Client: How does a binder cover a patch of greasy side chains while satisfying the charges around it? That is the problem at this site on a NifB/NifX family molybdenum-iron cluster-binding protein.

The target is: MSYLIAVATSDGEIIDTHFGHADSFLILEVDEDGNYEEIEERDVRSACGGGEDCVRCSGSIMNDVAENLKDVDFVLCARSGPHAEEVLRRYGIAILDVIMPIDKAVPKIHKFRERYRTNVLI

The starting 84-residue minibinder is: SKEEERIREQLRIARKYYLKGLLIPENDEDVLEIFKELAPKQGISAEDLLRGMELLKAQNPDLDKEERRIVDMMIRVIKQQINN

Predicted complex (target, then binder):
């Protein structure tokens, strides 16, 4: 059975974007063997204002982003606040702060997913 | 129960720590940096995270070589913080 990963990325190669600053997420579908495809780019409203520190983020926009992504098991971003994690967990989404190449991250996520067949981070 | 929820939460955070350890670290210093960021953000003490990591290890006797190396490294780093 496949699962979805949403990635906050500016170039489609590196996880490099702050969760609250993202205008879109690259959606990956990962198969049972750990191979993946980019299936869409999903537009969202930025939860944190441009030009402002991410300390002041809209809670209602954050909930809308989480609902938009509720079919996703994992969100990968460069940084997130504790509020974002709390919100996404309510929608069954595990968020991870990491800056690294997507093609290096996905195999490790898959290894974890193989050991824990349910989302044990929520 | 209250204690069951506490243990469940400790284990959840330990699993998150473990996954971040699979993603990046090459050495104890990298693992320490993850701990320093994660523990305050999750609101968990070093002692409670150690308990979660010990439970994770006990519940997974079939860890492969890479997984065991990561878990043992994480436990070692946490113990050093407690003993400091």
């Amino acid at each position: 059975m496949s699962y979805l990963i949403a990635v906050a990325t500016s170039d489609g190669e590196i996880i490099d974007t702050h969760f609250g600053h993202a205008d879109s997420f690259l959606i990956l579908e990962v198969d049972e063997d750990g191979n993946y495809e980019e299936i869409e780019e999903r537009d969202v409203r930025s939860a944190c204002g441009g030009g402002e520190d991410c300390v002041r983020c809209s809670g209602s926009i954050m909930n809308d982003v989480a609902e938009n992504l509720k079919d996703v098991d994992f969100v990968l971003c460069a940084r997130s606040g504790p509020h974002a994690e709390e919100v996404l967990r309510r929608y069954g989404i595990a968020i991870l702060d990491v800056i690294m190449p997507i093609d290096k991250a996905v195999p490790k996520i898959h290894k974890f997913r193989e050991r824990y067949r349910t989302n044990v981070l929520i | 129960s209250k204690e069951e929820e506490r243990i469940r939460e400790q284990l959840r955070i330990a699993r998150k720590y473990y996954l971040k350890g699979l993603l990046i670290p090459e050495n104890d210093e990298d693992v320490l940096e993850i701990f320093k960021e994660l523990a305050p953000k999750q609101g968990i003490s070093a002692e409670d995270l150690l308990r979660g990591m010990e439970l994770l290890k006990a519940q997974n006797p079939d860890l492969d070589k890479e997984e065991r190396r990561i878990v043992d490294m994480m436990i070692r780093v946490i113990k050093q913080q407690i003993n400091n």

Consultant: The binder lays helix 1 across the patch, while helix 2 meets an acidic edge, and helix 4 and the preceding loop meet a basic one. All structures and binding outcomes here come from computation, not measurement.

Client: Suppose the starting binder acquires L23F. Which way would binding move?

Consultant: Downward, the prediction says. Binder Leu23, on helix 1, nestles against target Met100, Ala105, Lys108 and Ile109. Phenylalanine also reaches target Leu96 and Val98, but binder Lys20 loses its hydrogen bond to the backbone of target Asp97. The larger ring may unsettle its neighbors.

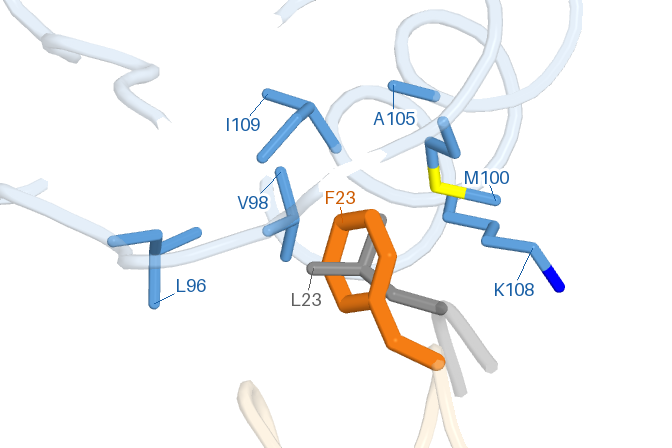
L23F, with the old side chain gray, the new one orange, and target residues including Met100, Ala105 and Ile109 blue. Here and below, any dashes link polar atoms that lie close in one sampled model; the text goes by what most predictions agree on, which may be fewer bonds.

Client: True or false: L23F with L56F binds about as well as the start?

Consultant: False; predicted binding is worse. Phe23 makes the same contacts as in the previous round, and on binder helix 3, Phe56 rests against target Tyr116, which leucine only grazed. That added packing does not rescue the design.

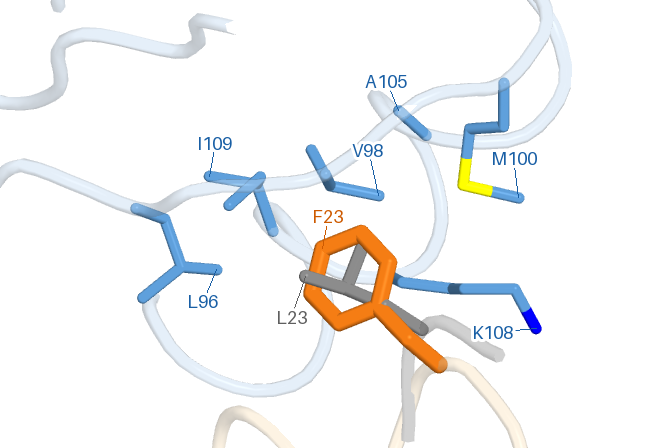
L23F among target Leu96, Val98, Met100, Ala105, Lys108 and Ile109.

Client: Does K41R reduce binding?

Consultant: No, it increases predicted binding and joins the running best. On binder helix 2, Lys41 hydrogen-bonds to target Ser80 and pairs with Asp97. Arginine keeps both partners and adds the target's Gly81 backbone and Glu85, although binder Arg12 gives up its own bridge to Glu85. The broad guanidinium group probably serves more oxygens at once than lysine's amine can.

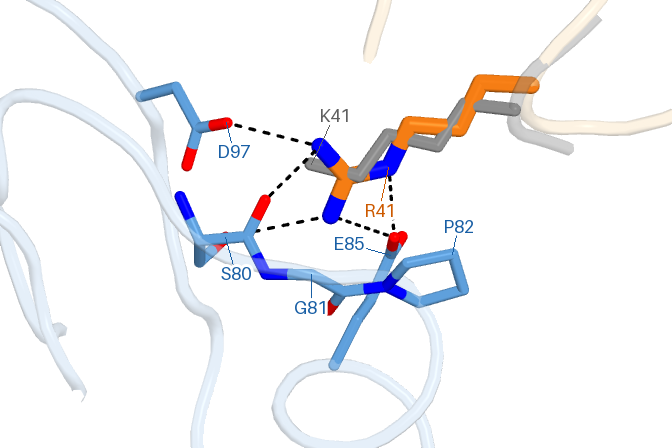
K41R beside target Ser80, Gly81, Glu85 and Asp97.

Client: Would I24R with D64W help or hurt?

Consultant: Hurt, and badly, by prediction. Both sit in binder loops. Ile24 touches target Val98, whereas arginine finds no lasting partner. Trp64 leans on target Lys111 but cannot replace aspartate's salt bridge, and binder Glu66 loses its bridges to target Lys108 and Lys111. Either mutation could be responsible.

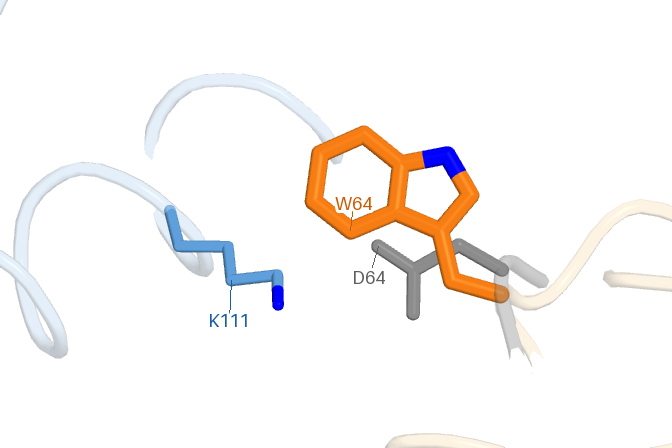
D64W beside target Lys111.

Client: Briefly, how does L23E change binding?

Consultant: It sharply erodes predicted binding, and the binder has no reliable modelled placement. Leucine's spot against target Met100, Ala105 and Ile109 is largely nonpolar, so burying a carboxylate there probably costs too much, even with target Lys108 nearby.

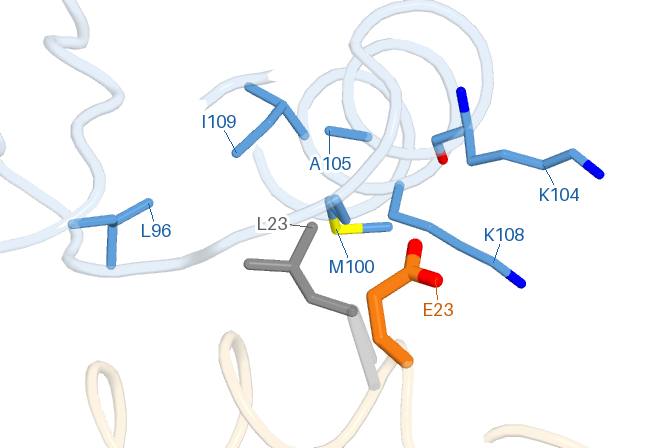
L23E laid onto the earlier design's pose, near target Met100, Ala105, Lys108 and Ile109.

Client: In what direction, if any, would L19M with E67D move binding?

Consultant: Steeply downward, as computed. Binder Leu19, on helix 1, contacts target Leu96, Ile109 and Phe112, while Glu67, on binder helix 4, pairs with target Arg115. The variant's position is too uncertain to read contacts from. Flexible methionine may fit less well, or the shorter aspartate may fall short.

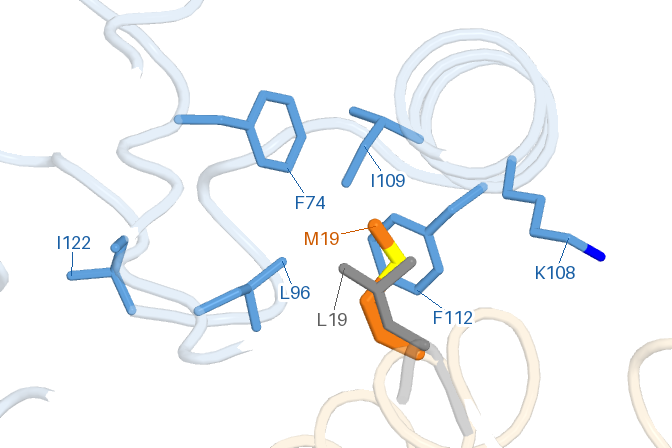
L19M among target Phe74, Leu96, Ile109 and Phe112.

Client: If the running best acquires N60D, where would binding go?

Consultant: Probably nowhere; the prediction stays flat. Binder loop residue Asn60 hydrogen-bonds to target Arg115 and Tyr116. Aspartate engages only Tyr116, so its new charge earns no salt bridge here. The binder keeps Asn60.

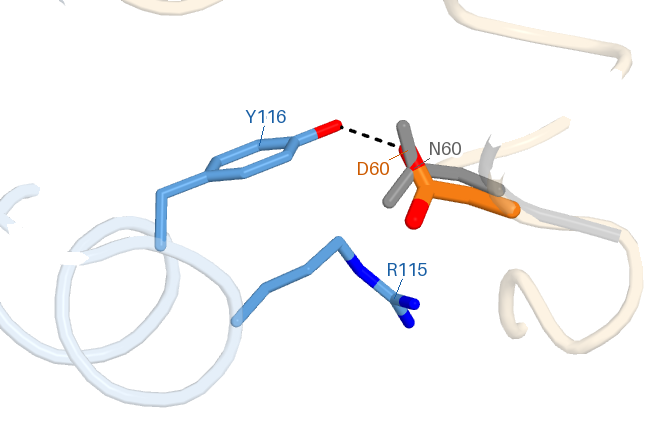
N60D beside target Arg115 and Tyr116.

Client: True or false: K16W with L23Y binds about as well as the running best?

Consultant: False; it is predicted to bind far worse. On binder helix 1, Lys16 pairs with target Glu85 and hydrogen-bonds to the Ile95 backbone. Tryptophan trades those for contacts with target Ala94, Leu96 and Leu121. Binder Tyr23 spreads onto target Leu96 and Val98, as phenylalanine did. Lost polar anchoring and extra bulk may both contribute.

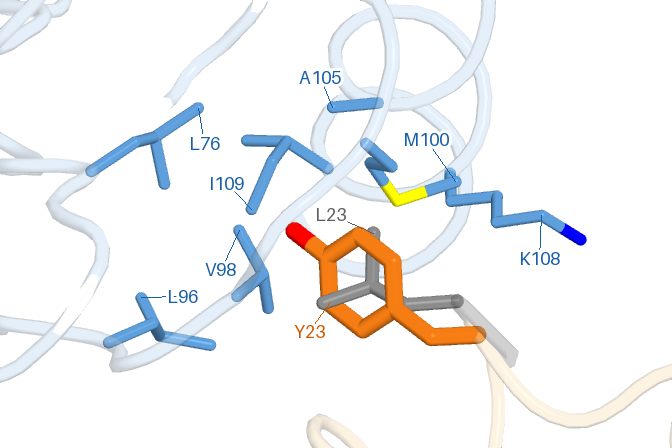
L23Y among target Leu96, Val98, Met100 and Ile109.

Client: Does R12L with L63G reduce binding?

Consultant: Yes, predicted binding falls greatly, and no dependable arrangement emerges. Binder Arg12, on helix 1, lies against target Arg89, Leu121 and Ile122 and hydrogen-bonds to the Ile122 backbone, which leucine's side chain cannot do. Glycine removes the binder's Leu63 side chain from target Arg115 and may loosen that loop. Their effects cannot be separated.

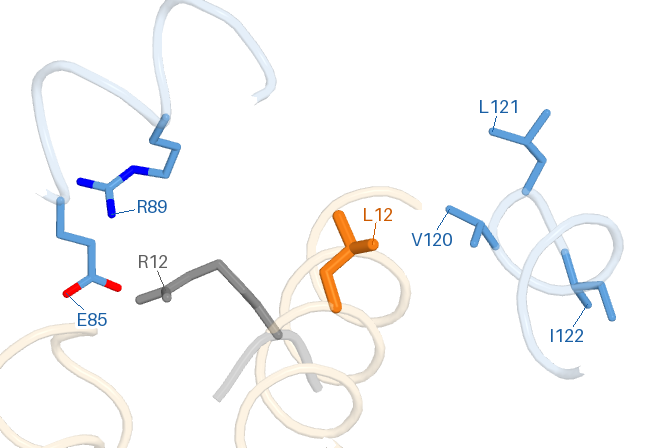
R12L near target Glu85, Arg89, Leu121 and Ile122.

Client: Would L19W with R41H help or hurt?

Consultant: It is expected to hurt severely. Binder Trp19 gains target Tyr116 but loses Ile109. Binder His41 contacts target Arg79 in place of the whole network with Ser80, Gly81, Glu85 and Asp97, and the binder shifts. Plausibly tryptophan is too bulky, and histidine too short and too weakly charged.

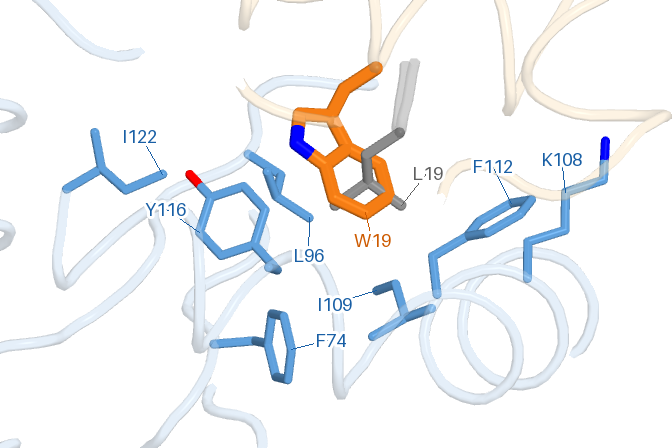
L19W among target Leu96, Ile109, Phe112 and Tyr116.

Client: What does K16E with N60W do?

Consultant: It heavily erodes modelled binding. Reversing the charge at binder position 16 turns a salt bridge with target Glu85 into likely repulsion and removes the bond to the Ile95 backbone. Binder Trp60 still touches target Arg115 but lacks asparagine's hydrogen bonds. Both changes could matter.

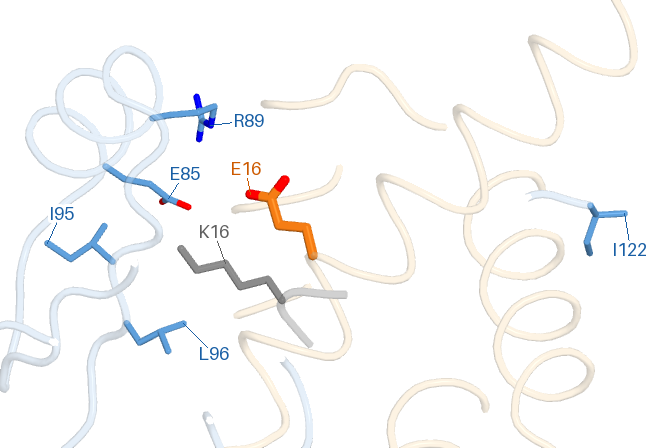
K16E near target Glu85, Ile95 and Ile122.

Client: Which way, if any, would L63F move binding?

Consultant: Predicted binding stays put. Either side chain rests on target Arg115, suggesting that this loop position has room for a ring but gains little from one. The binder keeps Leu63.

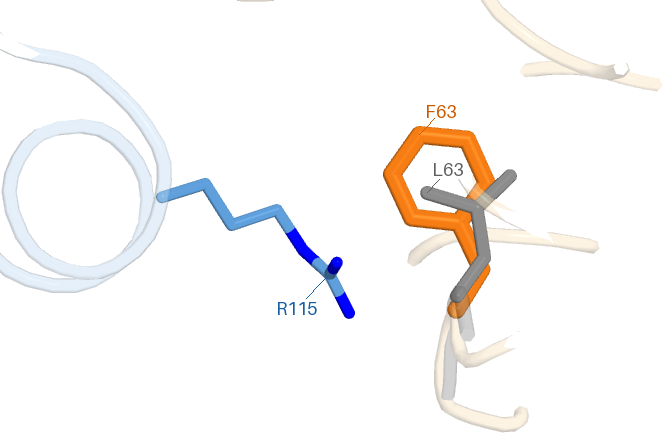
L63F beside target Arg115.

Client: Imagine the running best takes L56F and E67M. Where does binding go?

Consultant: Downward, most likely, going by the prediction. Binder Phe56 again settles on target Tyr116, while binder Arg15 loses touch with target Phe112 and Tyr116. Binder Met67 keeps glutamate's contact with target Lys111 but not its bridge to Arg115. The missing charge or competition from the ring could explain it.

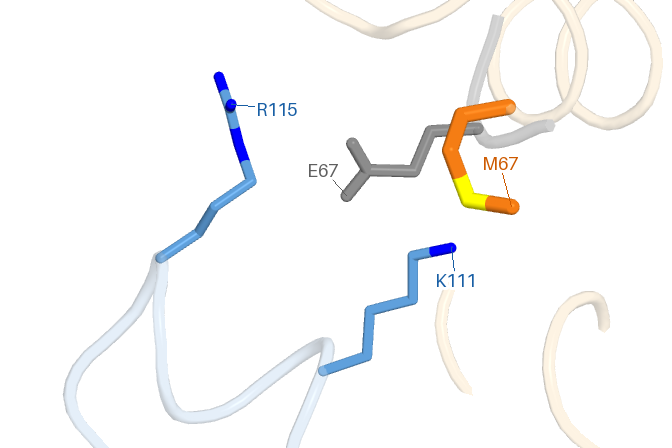
E67M beside target Lys111 and Arg115.

Client: True or false: K20Y with I24M binds about as well as the running best?

Consultant: False; it is predicted to bind better, and both mutations carry forward. On binder helix 1, Tyr20 retains lysine's hydrogen bond to the target's Asp97 backbone and adds packing along Leu96, Asp97 and Val98. Binder Met24 touches target Val98 as isoleucine did. The ring covering that strand is a plausible cause, but neither mutation appears alone.

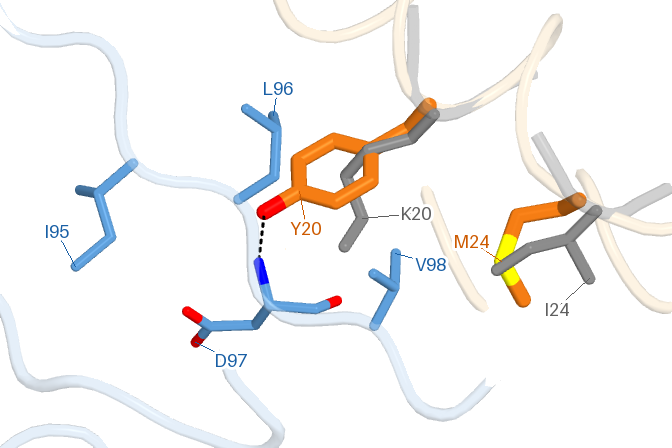
K20Y and I24M along target Ile95, Leu96, Asp97 and Val98.

Client: Does N60D with L63F reduce binding?

Consultant: No, computed binding holds, and the running best is unchanged. In this round, binder Asp60 replaces asparagine's hydrogen bond to target Arg115 with a salt bridge and also bonds to Tyr116. Binder Phe63 meets Arg115 as leucine did. The contacts do not explain why the bridge brings no gain.

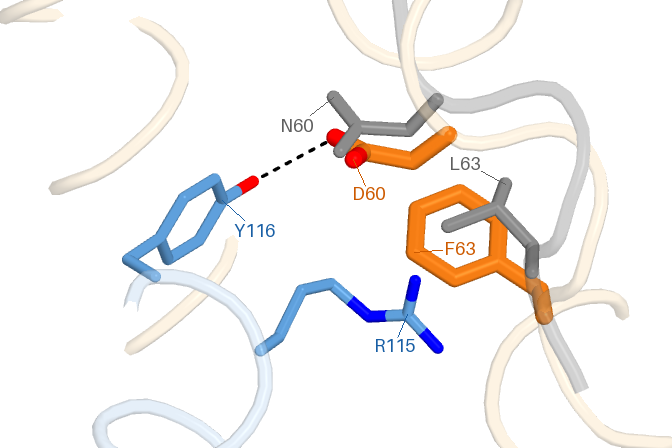
N60D and L63F beside target Arg115 and Tyr116.

Client: Would Y18F with L63F help or hurt?

Consultant: Neither, really, by prediction, so they are not kept. On binder helix 1, either ring at position 18 lies against target Phe112, suggesting that the hydroxyl is dispensable. Binder Phe63 again preserves the contact with target Arg115.

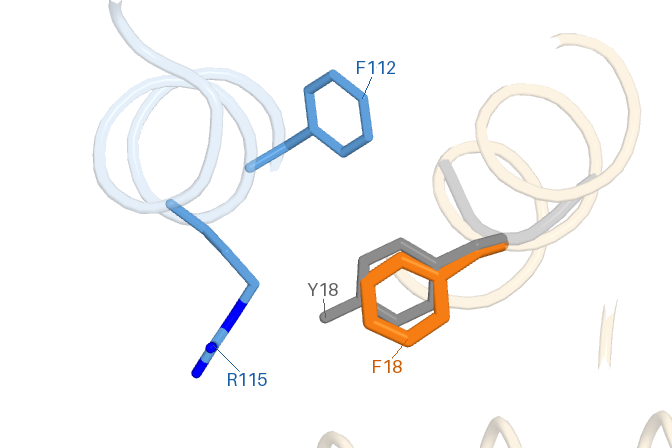
Y18F near target Phe112 and Arg115.

Client: Which design is best overall?

Consultant: The one carrying K20Y, I24M and K41R. It is predicted to bind far better than the start, with a confidently modelled interface.

Its sequence is: SKEEERIREQLRIARKYYLYGLLMPENDEDVLEIFKELAPRQGISAEDLLRGMELLKAQNPDLDKEERRIVDMMIRVIKQQINN

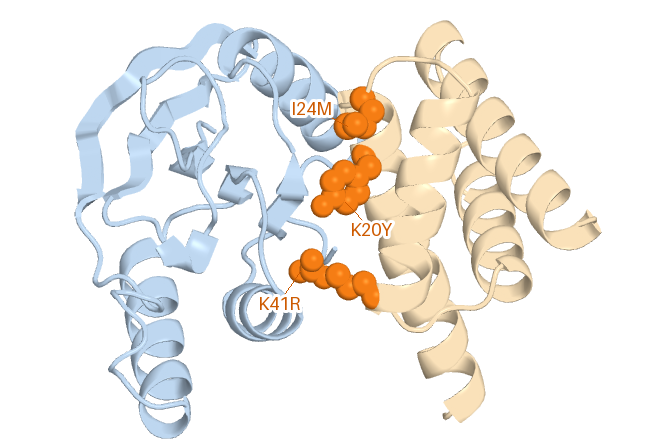
The final complex, with the target pale blue, the binder pale orange, and the side chains changed by K20Y, I24M and K41R as orange spheres.

Client: So what does this target want from a binder?

Consultant: The predictions favor leucine-sized nonpolar side chains at binder positions 19 and 23, facing the patch around target Ile109. The evidence is clearest at 23, where a ring and an acid each lower predicted binding on their own. Beside them, binder Tyr20 and Met24 are favored as a pair over the target strand from Leu96 to Val98.

Around that center, they favor complementary charges. Binder Arg41 spans target Glu85 and Asp97 while bonding to the nearby backbone. Combined mutations also suggest keeping binder Arg12 and Lys16 for their hydrogen bonds to the target backbone, and the acids at 64, 66 and 67 opposite target Lys108, Lys111 and Arg115. Binder positions 18, 60 and 63 tolerate conservative swaps without predicted gain. Avoid crowding or charging the nonpolar center, placing an acid against target Glu85, or trading salt bridges for bulk.